Sixteen is not needed to be known

A nanobody against a winged helix-turn-helix regulator

Target, a winged helix-turn-helix transcriptional regulator from Pseudomonadota: MQKNAHRAVELLKCLSNEYRLMLICTLAGGELSVGELNQCMPFLSQSALSQHLAVLRDAGLVNTQRQSQSIVYYLSDSPGLELVEKLNQIYSDAAETE

Starting nanobody, numbered sequentially along the chain: QVQLQESGGGLVQAGGSLRLSCAVSGSTSRIIQKGWYRQAPGKQREFVASIIGGWLLMYRDSVKGRFTISRDNAKNTVYLQMNSLKPEDTAVYYCNAIVRTREGKDKIPNYWGQGTQVTVSS

This is the structural model for those sequences.
Amino acid sequence: MQKNAHRAVELLKCLSNEYRLMLICTLAGGELSVGELNQCMPFLSQSALSQHLAVLRDAGLVNTQRQSQSIVYYLSDSPGLELVEKLNQIYSDAAETE
Amino acid sequence: QVQLQESGGGLVQAGGSLRLSCAVSGSTSRIIQKGWYRQAPGKQREFVASIIGGWLLMYRDSVKGRFTISRDNAKNTVYLQMNSLKPEDTAVYYCNAIVRTREGKDKIPNYWGQGTQVTVSS
């Protein structure tokens, strides 16, 4: 119980940032390198982007994998993906026109 | 390949409203995000708003509360409703789509429309 409460709190802290939430949503479509992620978020410096990725990785929400000459980020098998999918369900009509 | 076509720009007085439309065609299944950028004369292109994953809405701070990004998936169209327009909103507005590459390289194709002029007079 106490171990699960701590994990849940850390997950929620990681998702309580618009840029980190954007990163999770972007990676939900598959793995991307840091450079590809920066093209999705050109308003962040690469150092700021790397700091957000480090927070996500330390919380176990993203992992890295070497692909040829590149390192790619991808979502871990974690509750983070399920939470983002639930947020999508809850807010799916927020972008729809009336 | 993805093709983008903007419409709805024009001349409007300060305090007025415009709605921009962007028709999206081509291979749309791999689009990561769709959105709007703008460029005023002599300035760099700047982010305005985007939809990530079809639901997460992100806005430039200076337009929050005044602009609303939305979509109609049946029409493959993205909209930007611009209210309470100010002279500093004068720019060419570009529709943008970012598409996941199959190669996994450090370059993701950005697709841009030709732009639509928005002019806000005082």

All structures and effects here are computed predictions, and none has been confirmed by experiment.

Is the K107R variant predicted to hold onto the target as well as the starting design? Yes, and even better. In the binder's CDR3, K107 only grazes target E36 and Q39, whereas R107 forms salt bridges with target E31 and E36. Arginine's broad guanidinium group probably spans the two carboxylates more easily than lysine's single amine. This variant becomes the incumbent, the best design so far.

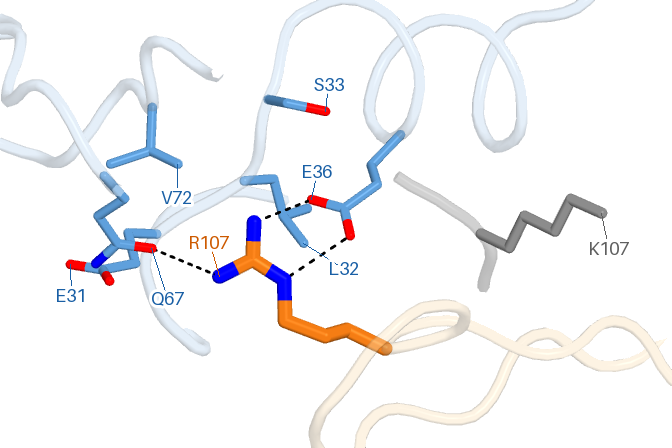
K107R near target E31 and E36, with the old binder laid onto the new pose, the old side chain gray, the new one orange and target residues blue. Throughout, dashed lines are the polar contacts of just the one model drawn; some don't hold up in repeat predictions, and the text doesn't count them.

How does predicted binding respond to R100K/D106T, both in CDR3? It is impaired. Binder R100 hydrogen-bonds to the backbone of target G30 and E31, while K100 merely rests against target G29. Binder T106 adds packing and a hydrogen bond to target E36, but R107 loses both salt bridges, which may outweigh those gains. The incumbent stays.

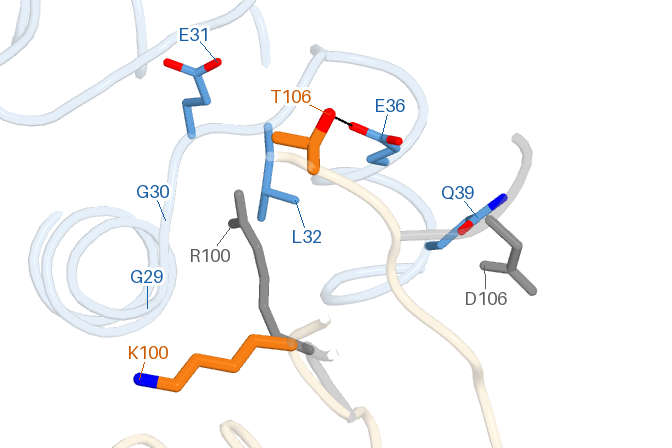
R100K/D106T beside target G29, G30, E31, L32 and E36.

Could I52F/M58P, in CDR2, weaken the interaction? Yes, the prediction is far weaker. Binder I52 lies against target M22 and C25, and the larger F52 trades M22 for T26. Binder M58 covers target E18, Y19 and M22, of which P58 keeps only M22, while adding F43. Proline may also distort the backbone, but either change could be responsible.

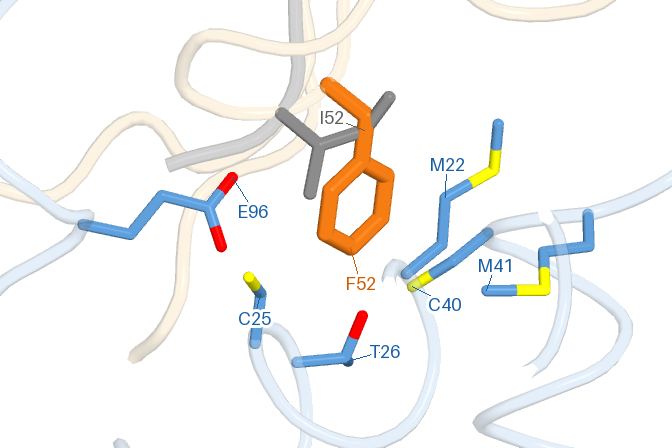
I52F beside target M22, C25 and T26.

Is Q33L/I108S expected to hold on as well as the incumbent? No, far less well, and no reliable complex emerges. In the incumbent, CDR1 residue Q33 hydrogen-bonds to the backbone of target C40, and CDR3 residue I108 packs against target L32, E36 and Q39. Leucine cannot make that side-chain bond, and serine offers little greasy surface, so both are plausible causes.

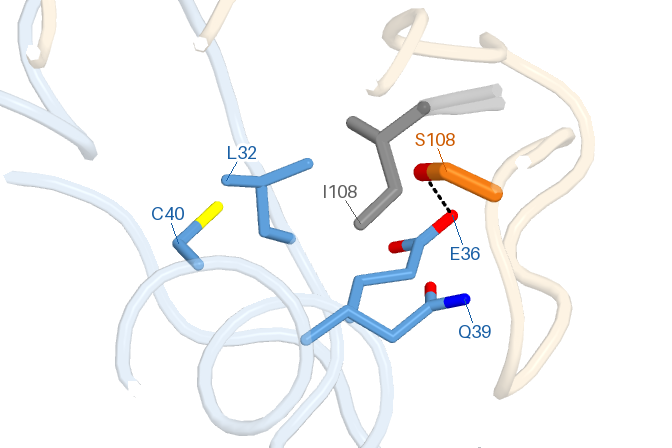
I108S near target L32, E36 and Q39.

What is the predicted binding outcome of L56F? Binding is severely impaired, with no dependable placement of the nanobody. In CDR2, L56 sits against L21 and M22 on a target helix. A rigid ring may be hard to fit among the present neighbours, though there are no trustworthy new contacts to check.

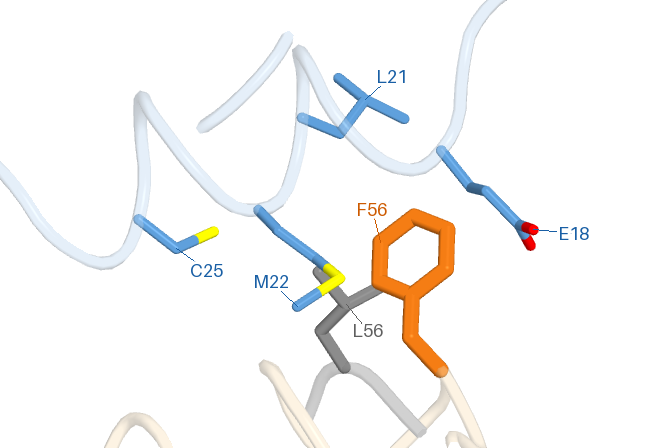
L56F near target E18, L21, M22 and C25.

Could I51V/R100E weaken the interaction? Unlikely; it is predicted to stay similar. In CDR2, V51 loses the contact I51 makes with target A95. In CDR3, E100 gives up arginine's backbone hydrogen bonds and touches target G29. Framework R71 and Y79 also lose contacts near the target's C-terminus. The contacts do not explain why these losses cost so little, but a positive charge at binder position 100 appears dispensable. The incumbent is kept.

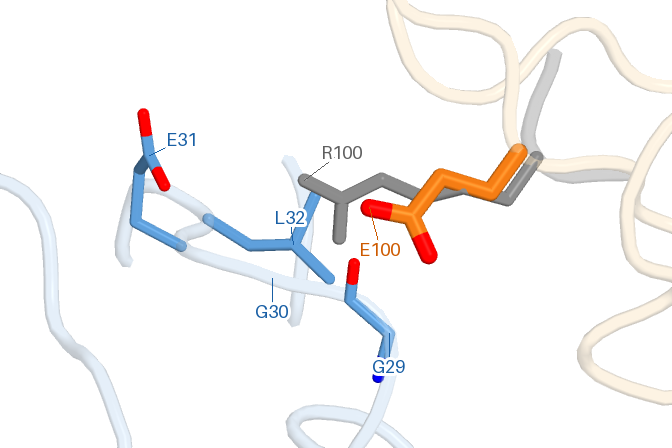
R100E beside target G29, G30, E31 and L32.

Does I51T/I98V keep its modelled hold on the target? No, it holds on far less well. Binder T51 leaves target A95, and in CDR3 the shorter V98 only brushes target C40, which I98 packs against. The nanobody shifts, and its W55 and L57 lose target C25 and A95. Since V51 loses A95 at little apparent cost, threonine's polarity or the shortening at 98 is the likelier cause.

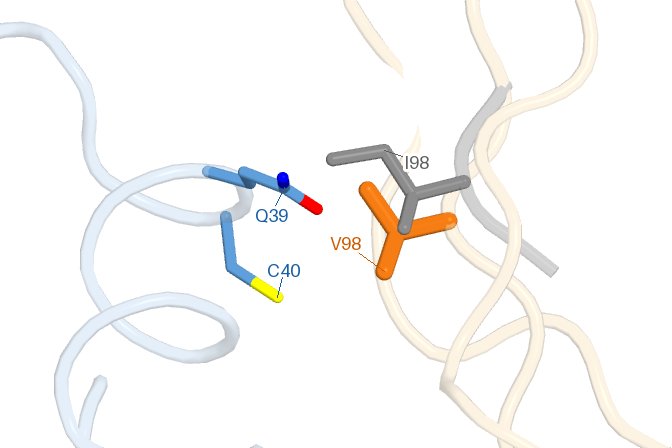
I98V near target Q39 and C40.

How is predicted binding affected by R100K/I108S? It is impaired. Binder K100 swaps arginine's backbone bonds for a salt bridge with target E36, and S108 replaces isoleucine's packing with hydrogen bonds to target E36 and Q39. Binder R107 loses both salt bridges, as in the other K100 variant, perhaps here because its neighbours compete for E36. A complex still forms with S108, which casts some suspicion on Q33L in the earlier pairing.

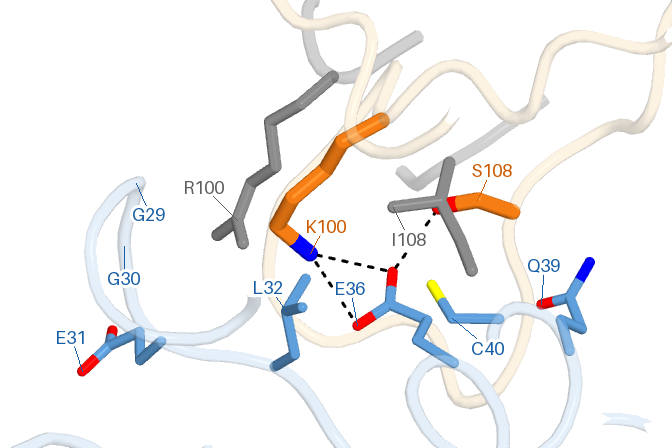
R100K/I108S beside target G30, E31, L32, E36 and Q39.

Could L56F/M58E weaken the interaction? Unlikely; the prediction is that it strengthens it. Binder F56 keeps leucine's contacts with target L21 and M22 and adds C25. Binder E58 packs on target Y19, M22 and F43, although it brings a like charge close to target E18. Because L56F alone fares so badly, the ring seems to depend on the change at 58, perhaps for room. M58E is untested alone, and the pair passes into the new incumbent together.

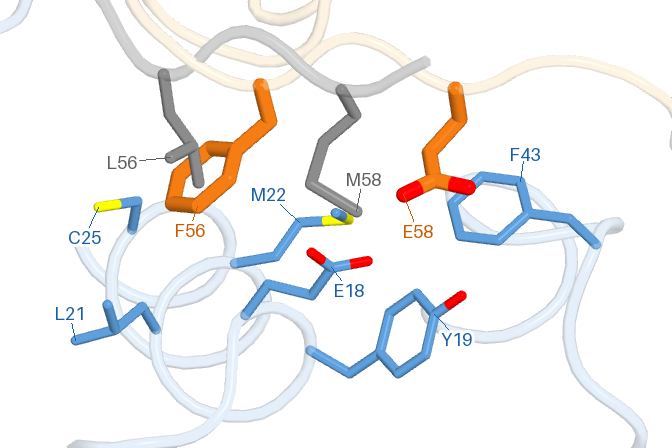
L56F/M58E beside target E18, Y19, L21, M22, C25 and F43.

Is E58Y predicted to hold onto the target as well as this incumbent? No, far less well. Binder Y58 removes the like-charge pairing, packs on target E18, Y19, M22 and F43, and hydrogen-bonds to Y19. Yet binder F47 loses target P42, and binder I52 loses target F43. The bulky ring may push its neighbours off this patch, so a better-looking local fit can mislead.

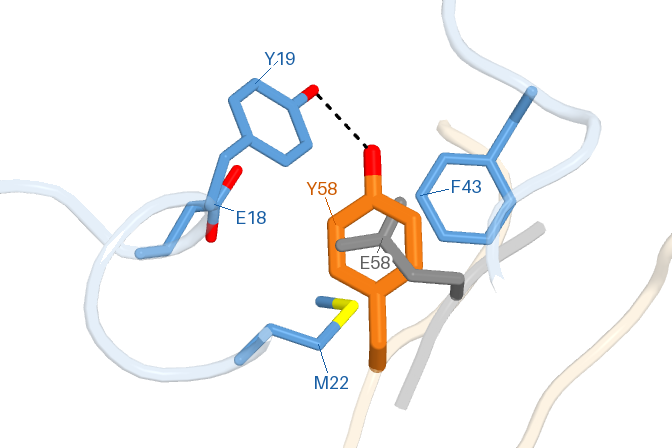
E58Y among target E18, Y19, M22 and F43.

What binding outcome is computed for Q33V/W55G? A severe impairment, with no credible docked arrangement. Valine removes binder Q33's hydrogen bond to target C40. Glycine removes the CDR2 tryptophan, which packs on target L21, C25, L87, N88 and Y91 and hydrogen-bonds to N88. Losing so broad an anchor is the likelier cause, though the pair does not isolate it.

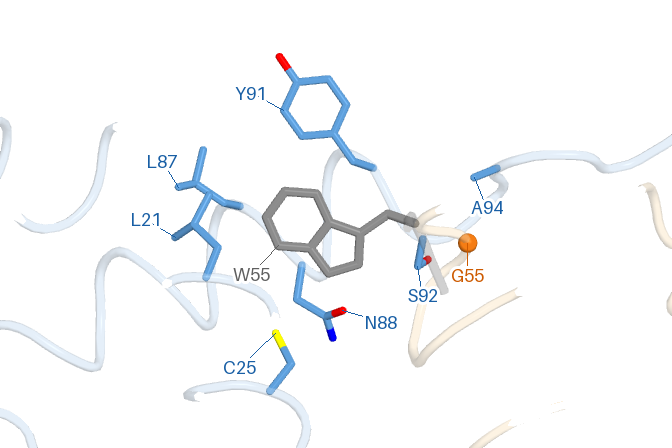
W55G near target L21, C25, L87, N88 and Y91, with the variant laid onto the earlier design's pose.

Could I98L weaken the interaction? Yes, it is predicted to. Binder L98 keeps isoleucine's contact with target C40 and adds Q39, but binder I108 loses target L32 and C40, and binder R100 exchanges its bond to the backbone of target E31 for one to T26. Moving the side chain's branch point seems to unsettle the surrounding CDR3 packing.

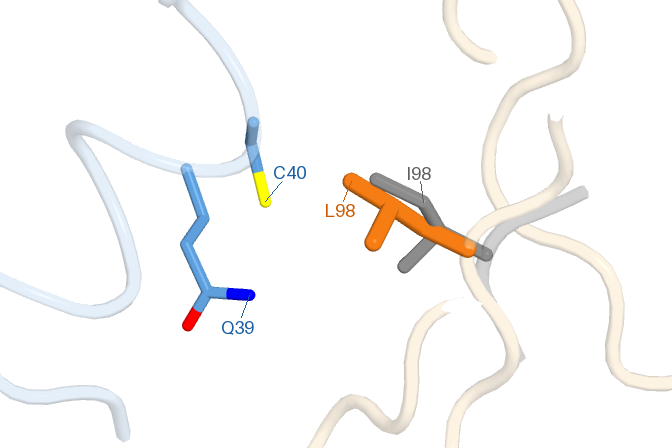
I98L beside target Q39 and C40.

Is Q33V/G104P expected to hold on as well as the incumbent? Yes, and even better. Binder V33 gives up glutamine's hydrogen bond but still packs on target C40. CDR3 position 104 has no lasting target contact as glycine or proline, so any benefit there may come from stiffening the loop. Neither change can take sole credit, but valine's acceptability here points further to W55G in the earlier pair. Both changes enter the incumbent.

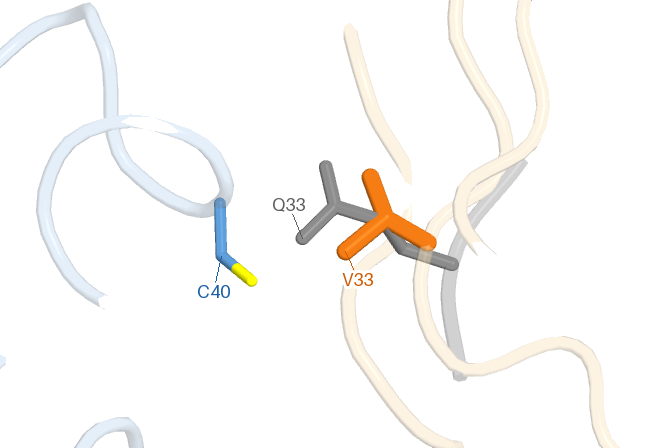
Q33V beside target C40.

How does R107L bear on predicted binding? It impairs it greatly. Binder R107 bridges target E31 and E36 and now also hydrogen-bonds to target Q67. Leucine can do neither and scarcely reaches E36. Together with the lysine comparison, this suggests that the acidic patch needs both a positive charge and arginine's shape.

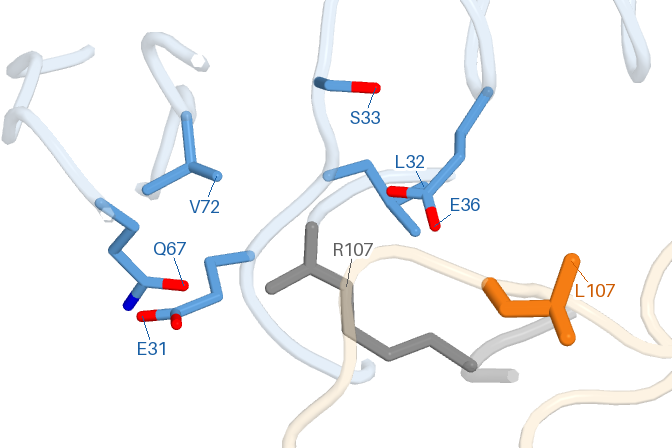
R107L near target E31, E36 and Q67.

Could S50D/F56L, in CDR2, weaken the interaction? Yes, by a wide margin in the prediction. Binder S50 only skims target F43, and D50 only skims target C25. Binder L56 retains target L21 and M22 but lacks the ring's contacts with E18 and C25. The nanobody moves, and binder I51, G54 and W55 lose contacts. A charge near a greasy surface, the smaller side chain at 56, or both could be the cause.

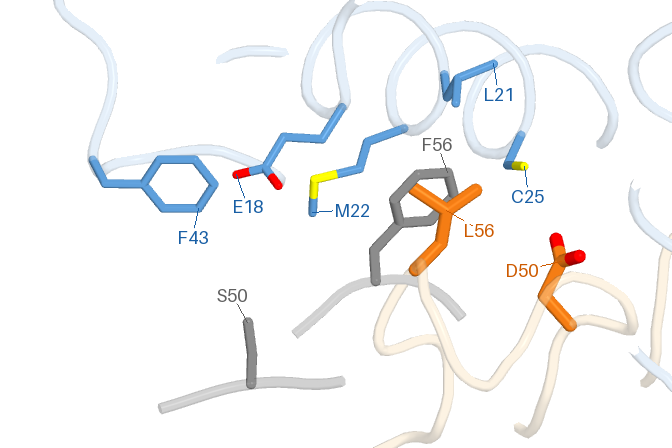
S50D/F56L near target E18, L21, M22, C25 and F43.

Does V33W keep its modelled hold on the target? No, it holds on far less well, and no convincing complex is found. Binder V33 fits against target C40, where tryptophan is probably too large. The incumbent stays.

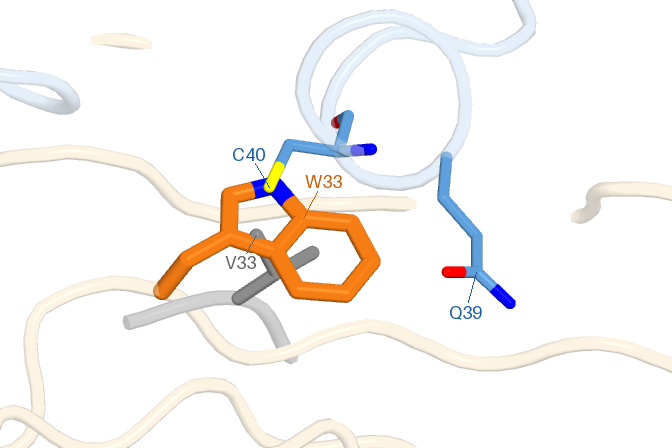
V33W near target Q39 and C40.

The best design overall carries Q33V/L56F/M58E/G104P/K107R and has a confidently modelled interface, with far better predicted binding than the start: QVQLQESGGGLVQAGGSLRLSCAVSGSTSRIIVKGWYRQAPGKQREFVASIIGGWFLEYRDSVKGRFTISRDNAKNTVYLQMNSLKPEDTAVYYCNAIVRTREPKDRIPNYWGQGTQVTVSS

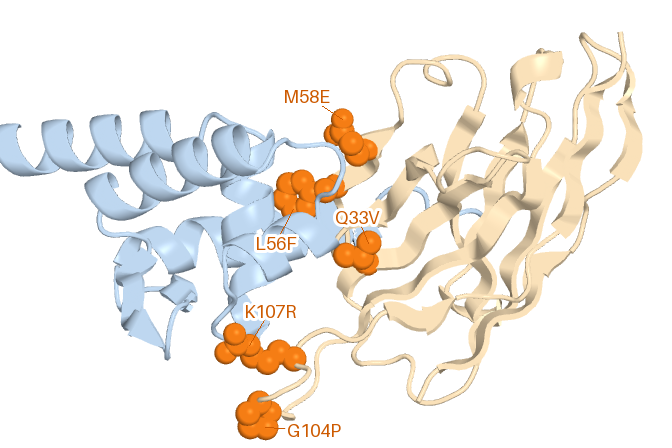
The final complex, with the target pale blue, the binder pale orange and the side chains that differ from the start as orange spheres.

For this target, the predictions favor arginine at binder position 107, facing target E31 and E36, and an aromatic CDR2 surface, with W55 against target L21, C25, L87 and Y91 and F56 against target L21, M22 and C25. F56 is favored with glutamate at 58, and not with methionine or tyrosine. Around target C40, they favor isoleucine at binder 98 and a compact valine at 33, the latter alongside P104. Binder I52 and I108 supply further packing, and framework R71 hydrogen-bonds along the target's C-terminal backbone, while binder position 100 seems less demanding about charge. The predictions argue against bulk at 33, leucine at 98, stripping the ring from 55, and CDR3 changes that cost R107 its salt bridges.